# Reading an antibody interface, one candidate at a time

A helix-borne arginine, ringed by acidic light-chain side chains in the starting model, is the landmark of this site. It belongs to the target, an acetylserotonin O-methyltransferase dimerisation domain-containing protein from Chloroflexota. The binder is an antibody Fv. All structures and binding effects here are computed, not measured.

Target sequence: MSTNNGNNCHPQKDIDLDLLIFIERYATNLLKWDILTFFGHHPNNQQTAQDIALEIGRSYRAIRPELGDLAMLGILNKFDNHNQPKYQLTSNPALRSLTLKFSRGKPSVSSLQDRAFIS

Starting design: VH: EVQLVESGGGLVQPGRSLRLSCTTSGFTLSSYAMSWFRQAPGKGLEWVGFIRTKGSGGTAEYAAFVKGRFTISRDDSRSIAYLQMTSLKPEDTAVYYCSRPGENGYLFGYWGQGTLVTVSS VL: DILMTQTPLSLSVTPGQPASISCKSSQSLLLSDGDSLLYWYLQKPGQSPQLLIYEDDVRASGVPERFSGSGSGTDFTLKIRRVEAEDVGVYYCMQSLQDPPTFGQGTKVEIK

Predicted structure:
């Protein structure tokens, strides 16, 4: 028997407009998608690009500029740490809630497919 | 010392299944994404797929040739990564390698010795 | 997929002489910050691949100075200043900018 009533499941056919706007603004490529998924699973973590790269299976050189872009957009906070900046998810409650939703569900937005998923 | 040891290879008939293991030591597996590659005899290297850490969603990605036949998984408590292969074909004959990122987050810095899978009647 | 094309596919070198291997990608490997994300691997006979060069020109730990990488965008070169007997094997370039990561066909280096 399904346990999807109320607080466990959101139907995949409904369009979550806030989530669509979130994806369009922040998850604009595969690397940003992976970074945001990581922070959705660790919303209180503060980590370097190198540490994040090891977990998401990407090159730290590939994700470093993407982390910078996300910090400029305000979804991540960037903290100086000599030669290795650390990144953390924003304290903004609405954006944190959307990041958690993003990382837990599979978006039904077919227009966000990139060529890595097709090939 | 970082070590990756692949096992579980062997001779198998087409259409059958086989599970490969990548036994790891010298590092905490739960902190690392893990990749699989293969190399057909006398041929070049080919990426099979990878699995992210559970802290990054625990999801895997696969090469197109896999077509749903292979599954990558991990058992962090035992320090083992797996490649489950089903519906094996002769063209899957290869040495299979697992690989871990290097210390600074560069991809494919450590490789195991490989395990040979031969798919033949 | 990004196609990686190596030339030559086979190279026979007198010990102490230089060797040069070309790798061309079907798409640019430039990152948004201007660096190129290209790797070089050596697979010695009977061994697994080992990383030689990452980010087109940075030597991995323990790699002798006689190995150097150069290039940018779509055209890359691995050079061995003075080939030694231990350098025999198959050299691969690899990109991991886009999924799937892809390798060149390999360049077999032999001593004549």
């Amino acid at each position: 028997m399904s346990t999807n009533n109320g607080n466990n499941c959101h139907p995949q056919k409904d369009i979550d407009l806030d989530l669509l706007i979130f994806i369009e603004r922040y998850a604009t490529n595969l690397l940003k998608w992976d970074i945001l998924t990581f922070f959705g699973h660790h919303p209180n973590n503060q980590q370097t690009a190198q540490d994040i790269a090891l977990e998401i299976g990407r090159s730290y050189r590939a994700i470093r500029p993407e982390l910078g872009d996300l910090a400029m957009l305000g979804i991540l906070n960037k903290f100086d740490n000599h030669n290795q900046p650390k990144y953390q998810l924003t304290s903004n409650p609405a954006l944190r809630s959307l990041t958690l939703k993003f990382s837990r569900g599979k978006p039904s937005v077919s227009s966000l497919q990139d060529r890595a998923f097709i090939s | 010392e970082v070590q990756l040891v692949e096992s579980g290879g062997g001779l198998v008939q087409p259409g059958r299944s086989l599970r490969l293991s990548c036994t790891t030591s010298g590092f905490t597996l739960s902190s690392y994404a893990m990749s699989w590659f293969r190399q057909a005899p006398g041929k070049g290297l080919e990426w099979v797929g990878f699995i992210r850490t559970k802290g990054s969603g625990g999801t895997a990605e696969y090469a197109a040739f896999v077509k749903g036949r292979f599954t990558i998984s991990r058992d962090d408590s035992r320090s083992i990564a797996y490649l489950q292969m089903t519906s094996l074909k002769p063209e899957d004959t290869a040495v299979y390698y697992c690989s871990r990122p290097g210390e600074n987050g560069y991809l494919f810095g450590y490789w195991g010795q490989g395990t040979l899978v031969t798919v033949s009647s | 997929d990004i196609l990686m094309t190596q030339t030559p596919l086979s190279l026979s070198v007198t010990p102490g002489q230089p060797a040069s291997i070309s790798c061309k990608s079907s798409q640019s490997l430039l990152l948004s910050d201007g660096d190129s994300l290209l790797y070089w691997y050596l697979q010695k006979p009977g061994q697994s691949p080992q990383l030689l060069i990452y980010e087109d020109d940075v030597r991995a730990s323990g790699v002798p100075e006689r190995f150097s990488g150069s290039g940018s965008g779509t055209d890359f070169t691995l050079k061995i200043r003075r080939v030694e007997a231990e350098d025999v094997g198959v050299y691969y370039c690899m990109q991991s900018l886009q999924d799937p990561p892809t390798f060149g066909q390999g360049t077999k280096v032999e001593i004549k």

Numbering runs sequentially along each chain, not by an antibody scheme. Each candidate is built on and compared with the working design, the best so far.

## Candidate 1

Q: Heavy-chain Leu107, in CDR-H3, packs against target Arg58 and Ser59. How would you characterise the binding outcome of L107G?

A: Predicted binding is severely impaired, and no reliable complex emerges. Glycine removes the side chain, probably leaving this target loop unsupported.

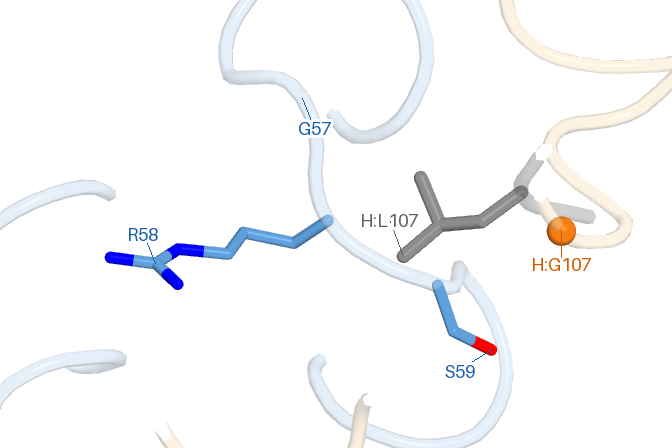
Heavy-chain L107G beside target Gly57, Arg58 and Ser59, with the old side chain gray, the new residue orange and the target's residues blue. Throughout, dashed lines are the polar contacts of just the one model drawn; the text follows the consensus of the predictions, so the two can differ.

## Candidate 2

Q: Heavy-chain Gly105, in CDR-H3, makes a backbone-to-backbone hydrogen bond with target Tyr60. Is binding impaired by G105L?

A: Yes, badly, the prediction says, and the pose becomes uncertain. Backbones this close may leave no room for leucine.

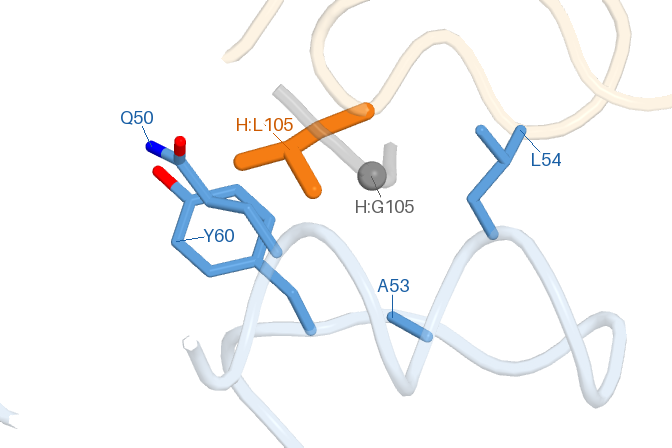
Heavy-chain G105L with target Gln50, Ala53, Leu54 and Tyr60.

## Candidate 3

Q: Heavy-chain Ala33, in CDR-H1, bonds backbone to backbone with target Leu54, while Leu107 rests on target Arg58 and Ser59. Would you expect A33V + L107Q to help engagement?

A: No, it should hinder engagement greatly. The model finds no dependable pose. Valine's branching or glutamine's polarity could be responsible; the pair cannot tell us which.

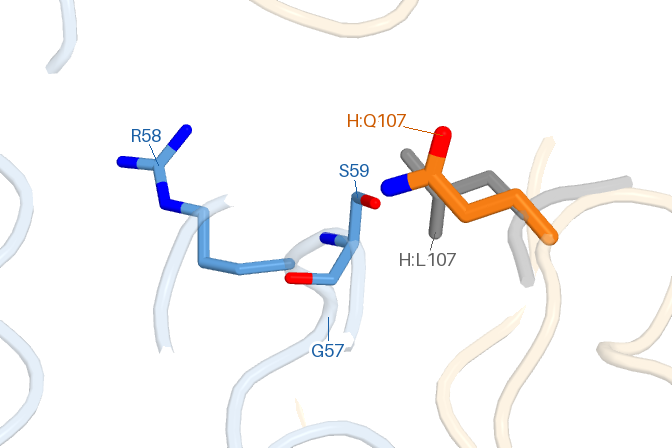
Heavy-chain L107Q near target Gly57, Arg58 and Ser59.

## Candidate 4

Q: Is heavy-chain L107E, replacing the leucine against target Arg58 and Ser59, an upgrade over the working design?

A: No, it is a large predicted downgrade, with no trustworthy pose. Glutamate might seem a natural partner for Arg58, but light-chain Asp99 already pairs with that residue, and another acid may be costly to bury.

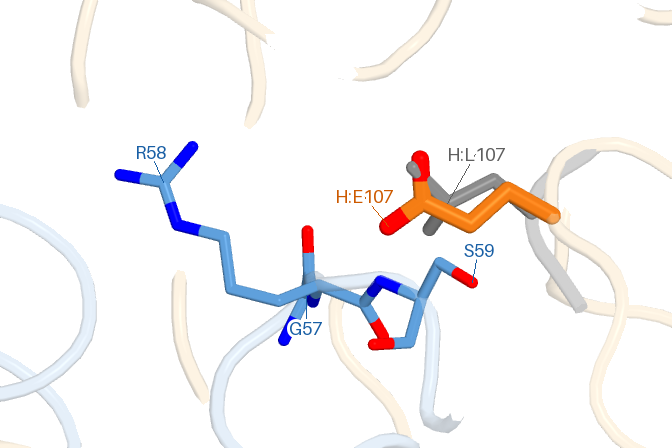
Heavy-chain L107E, laid onto the earlier design's pose, with target Gly57, Arg58 and Ser59.

## Candidate 5

Q: Heavy-chain Ala33 hydrogen-bonds to target Leu54 through the backbone. Characterise the binding outcome of A33T alone.

A: Computed binding is greatly impaired, and the complex cannot be placed reliably. Threonine's branch plausibly obstructs the close approach that bond needs.

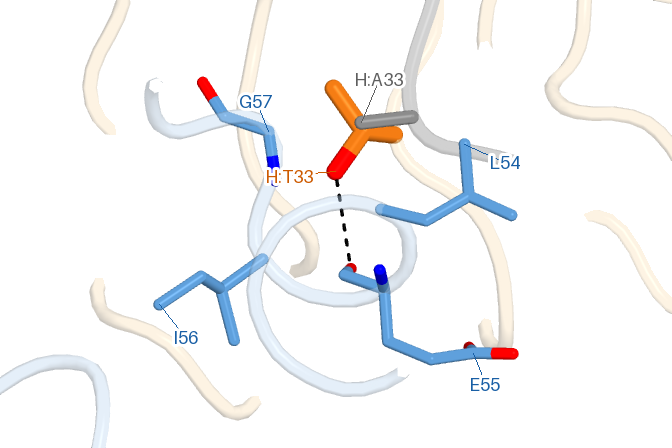
Heavy-chain A33T beside target Leu54, Glu55, Ile56 and Gly57.

## Candidate 6

Q: Heavy-chain Asn104, in CDR-H3, only grazes target Gln50 and Tyr60. Is binding impaired by N104Y?

A: Yes, predicted binding is weaker. The tyrosine merely grazes the same residues, while heavy-chain Tyr106 loses its packing on target Tyr60. The new ring may disturb its neighbour without adding anything.

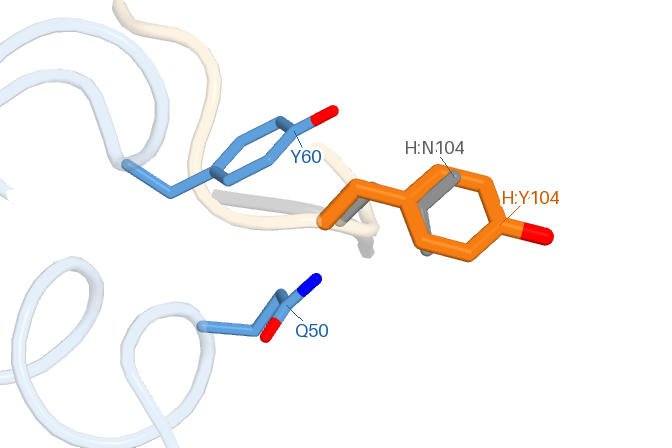
Heavy-chain N104Y with target Gln50 and Tyr60.

## Candidate 7

Q: Heavy-chain Ser56, in CDR-H2, packs against target Ile56. Would you expect S56G to help engagement?

A: Yes, it should help, and this becomes the working design. Glycine just brushes target Thr37, Phe38, Glu55 and Ile56, but heavy-chain Arg52 gains a hydrogen bond to the target's Ile56 backbone. Heavy-chain framework Glu61 forms a salt bridge with target Arg58, though it also nears the like-charged target Asp34. Shedding the serine side chain perhaps lets the loop settle better.

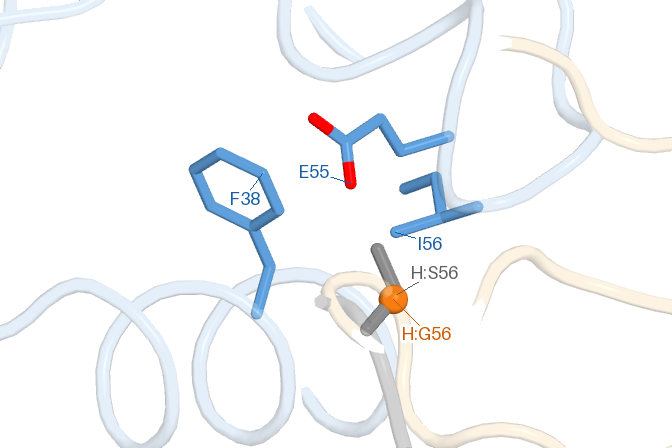
Heavy-chain S56G beside target Phe38, Glu55 and Ile56.

## Candidate 8

Q: Heavy-chain Ser31, in CDR-H1, skims target Leu54 and Glu55, and Gly56 lightly meets target Thr37, Phe38, Glu55 and Ile56. Is S31T + G56A an upgrade?

A: No, it is a predicted sideways move and is not kept. Thr31 stays peripheral, while Ala56 packs on target Glu55 and Ile56. Heavy-chain Gly105 recovers its backbone bond to target Tyr60, absent from the working design, but the new heavy-chain Arg52 and Glu61 contacts vanish. Gains and losses may cancel.

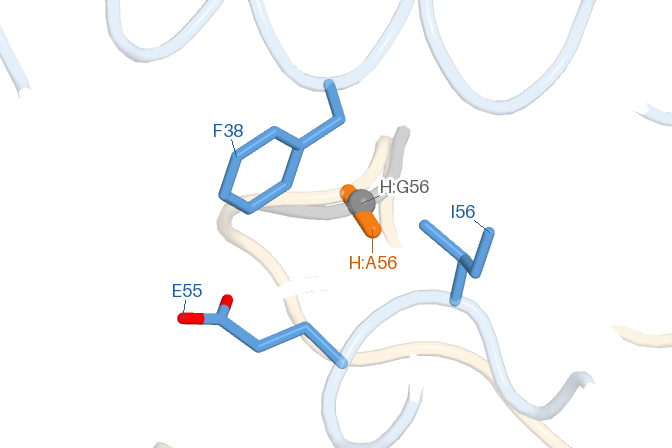
Heavy-chain G56A with target Phe38, Glu55 and Ile56.

## Candidate 9

Q: Heavy-chain Asn104 grazes target Gln50 and Tyr60. In CDR-L1, light-chain Ser32 brushes target Pro65 and Leu37 packs on target Arg61 and Ala62; in CDR-L3, Asp99 salt-bridges target Arg58. Characterise the outcome of heavy-chain N104V + light-chain S32F + L37H + D99Y.

A: Predicted binding falls sharply, leaving no credible pose. Removing Arg58's acidic partner is one plausible cause, but no mutation is isolated.

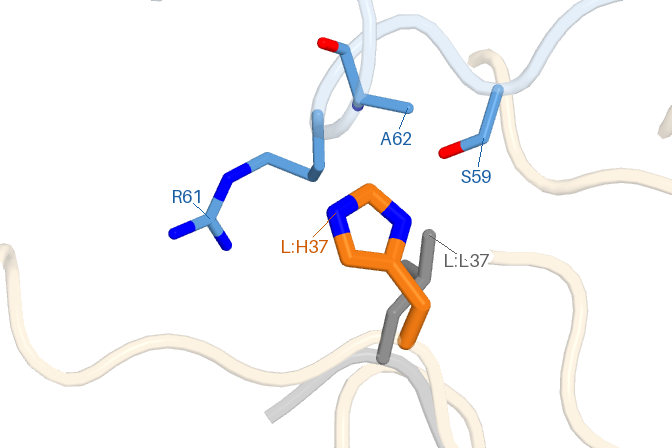
Light-chain L37H, laid onto the earlier design's pose, with target Ser59, Arg61 and Ala62.

## Candidate 10

Q: Heavy-chain Ala33 bonds to target Leu54, and Asn104 skims target Gln50 and Tyr60. Light-chain Asp33, in CDR-L1, salt-bridges target Arg61 and Arg64, while Leu37 packs on target Arg61 and Ala62. Is binding impaired by heavy-chain A33H + N104S + light-chain D33E + L37N?

A: Yes, heavily, in the model, which settles on no convincing complex. Histidine could crowd the backbone contact, though the other mutations may also contribute.

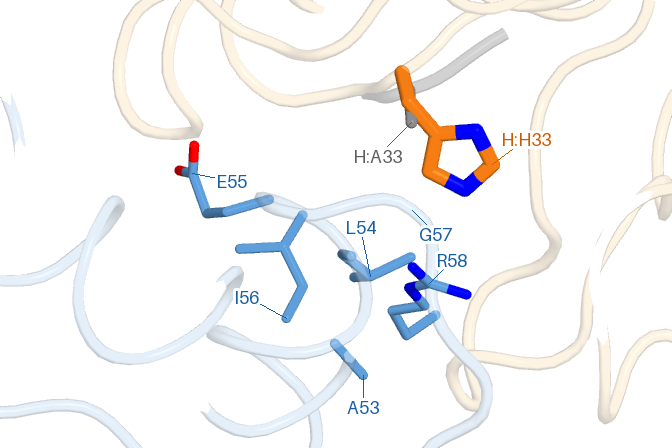
Heavy-chain A33H among target Ala53, Leu54, Glu55, Ile56, Gly57 and Arg58.

## Candidate 11

Q: Heavy-chain Ala33 bonds to target Leu54, Asn104 grazes target Gln50 and Tyr60, and Gly105 lightly meets target Gln50, Ala53, Leu54 and Arg58 through Tyr60. Light-chain Asp35, in CDR-L1, packs on and salt-bridges target Arg61. Would you expect heavy-chain A33S + N104Y + G105R + light-chain D35E to help?

A: No, it should strongly hinder engagement, and the pose is unresolved. N104Y was already unfavourable alone, and arginine may overfill glycine's space. The conservative A33S and D35E cannot be judged separately.

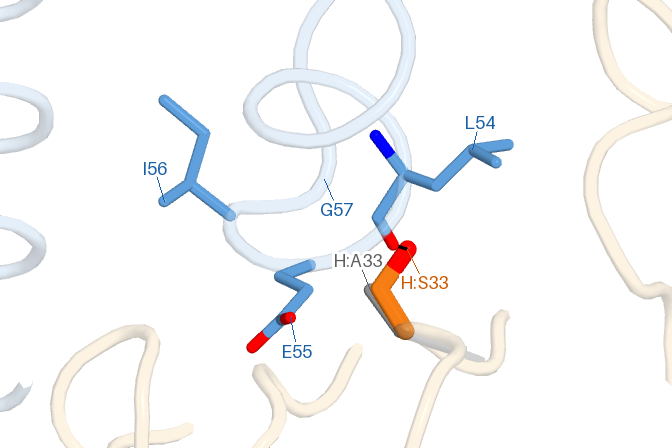
Heavy-chain A33S near target Leu54, Glu55, Ile56 and Gly57.

## Candidate 12

Q: Heavy-chain Phe50, in CDR-H2, lies against target Gly57, and light-chain Ser96, in CDR-L3, barely reaches target Ser59. Is heavy-chain F50W + light-chain S96N an upgrade?

A: No, it is a steep computed downgrade without a dependable pose. Both side chains grow, and either might push the target loop away.

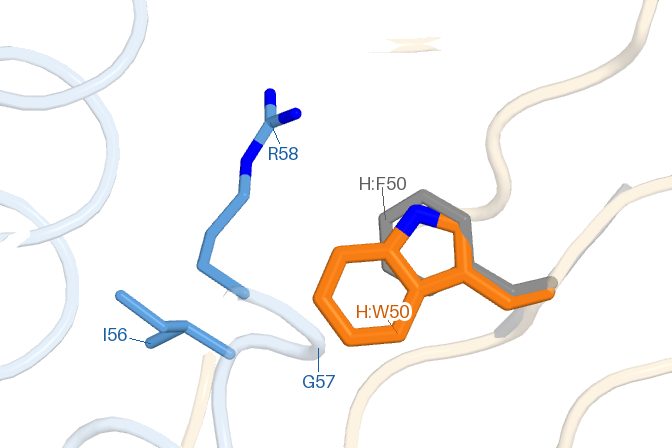
Heavy-chain F50W, laid onto the earlier design's pose, with target Ile56, Gly57 and Arg58.

## Candidate 13

Q: Heavy-chain Asn104 skims target Gln50 and Tyr60, while Gly105 brushes those and nearby residues, including Leu54. Characterise the outcome of N104K + G105S.

A: Predicted binding is impaired. Lys104 remains marginal, and Ser105 packs on target Gln50 and Leu54. The added contact does not explain the decline, though losing glycine's backbone freedom might.

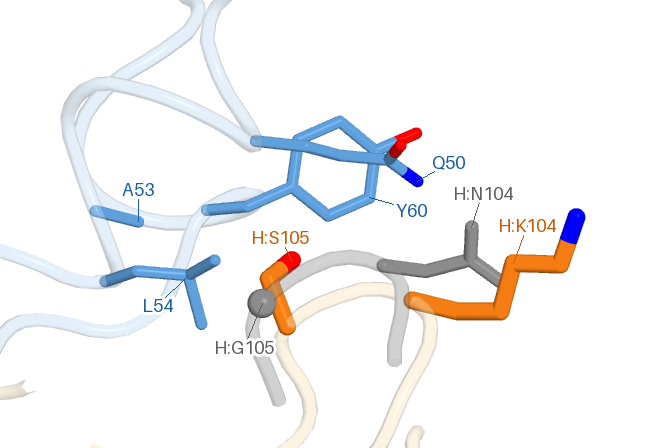
Heavy-chain N104K + G105S with target Gln50, Ala53, Leu54 and Tyr60.

## Candidate 14

Q: Heavy-chain Thr53, in CDR-H2, packs on target Glu55 and hydrogen-bonds to both its backbone and side chain. Is binding impaired by T53I?

A: Yes, drastically, by prediction, and no reliable complex forms. Isoleucine keeps the branching but is larger and lacks the hydroxyl, probably depriving Glu55 of a polar partner.

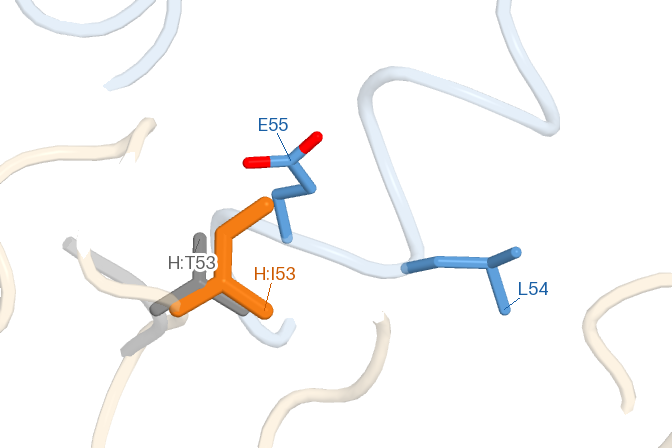
Heavy-chain T53I, laid onto the earlier design's pose, with target Leu54 and Glu55.

## Candidate 15

Q: Heavy-chain Leu107 rests on target Arg58 and Ser59, while light-chain Asp35 packs on and salt-bridges target Arg61. Would you expect heavy-chain L107R + light-chain D35V to help?

A: Yes, it should help, and both mutations enter the working design. Arg107 packs on target Gly57 and Arg58 and hydrogen-bonds to the Gly57 backbone, despite the like charge of Arg58. Val35 gives up the salt bridge but still packs on Arg61. Arginine may preserve packing while reaching a backbone oxygen, and Arg61 may have acidic partners to spare. Neither mutation earns the credit alone.

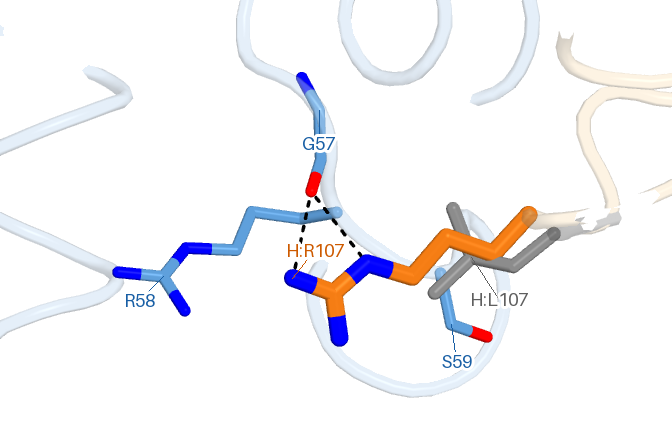
Heavy-chain L107R beside target Gly57, Arg58 and Ser59.

## Candidate 16

Q: Heavy-chain Ser31 skims target Leu54 and Glu55, and Gly102, in CDR-H3, grazes target Leu54. Light-chain Leu31, in CDR-L1, packs on target Arg61, while Asp56, in CDR-L2, has no consistent contact. Is heavy-chain S31R + G102F + light-chain L31F + D56L an upgrade?

A: Yes, it is a predicted upgrade, and all are kept. Light-chain Phe31 spreads across target Arg61, Ala62 and Pro65. Heavy-chain Arg31 and Phe102 remain glancing, and light-chain Leu56 still lacks a lasting contact. Broader aromatic packing is a plausible reason, but it is not tested separately.

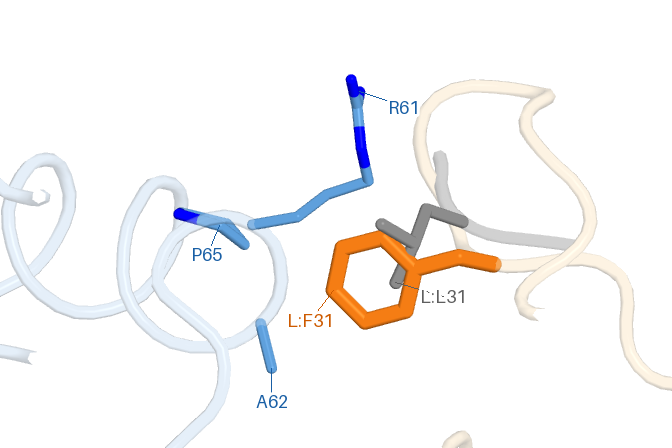
Light-chain L31F with target Arg61, Ala62 and Pro65.

## The resulting design

Candidate 16 is the overall best, with a confidently modelled interface and predicted binding far better than the start. It carries heavy-chain S31R + S56G + G102F + L107R and light-chain L31F + D35V + D56L.

Final design: VH: EVQLVESGGGLVQPGRSLRLSCTTSGFTLSRYAMSWFRQAPGKGLEWVGFIRTKGGGGTAEYAAFVKGRFTISRDDSRSIAYLQMTSLKPEDTAVYYCSRPFENGYRFGYWGQGTLVTVSS VL: DILMTQTPLSLSVTPGQPASISCKSSQSLLFSDGVSLLYWYLQKPGQSPQLLIYELDVRASGVPERFSGSGSGTDFTLKIRRVEAEDVGVYYCMQSLQDPPTFGQGTKVEIK

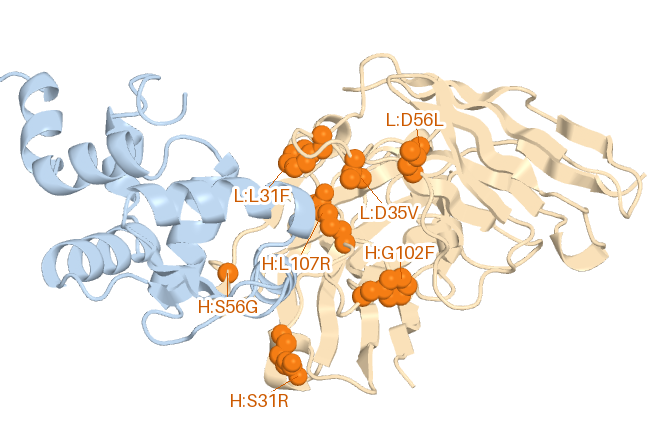
The whole final complex, with the target pale blue, the binder pale orange and side chains that differ from the start as orange spheres.

## What this target wants

The predictions favour a close fit along target Leu54 through Ser59, with much of the hydrogen bonding directed at the backbone. On the heavy chain, they favour a small Ala33 beside target Leu54, which Tyr32 and Pro101 pack against, and the hydroxyl-bearing Thr53 at target Glu55. Heavy-chain Phe50 covers target Gly57, and Arg52 pairs with target Asp34. At heavy-chain position 56 glycine beats serine, and alanine appears tolerable. Heavy-chain position 107 suits a substantial side chain that packs: leucine, or arginine as tested alongside light-chain D35V.

The best models also give the target's arginines acidic partners: light-chain Asp99 and heavy-chain Glu61 for Arg58, and light-chain Asp33 and Glu55 for Arg61. Nonpolar light-chain Phe31 and Val35 pack around Arg61, although their individual contributions are unknown.

On the heavy chain, the predictions disfavour threonine at 33, isoleucine at 53, tyrosine at 104, leucine at 105, and glycine or glutamate at 107. Every candidate replacing heavy-chain Ala33 or Gly105 fares worse, often with other mutations present, so the modelling favours keeping both small.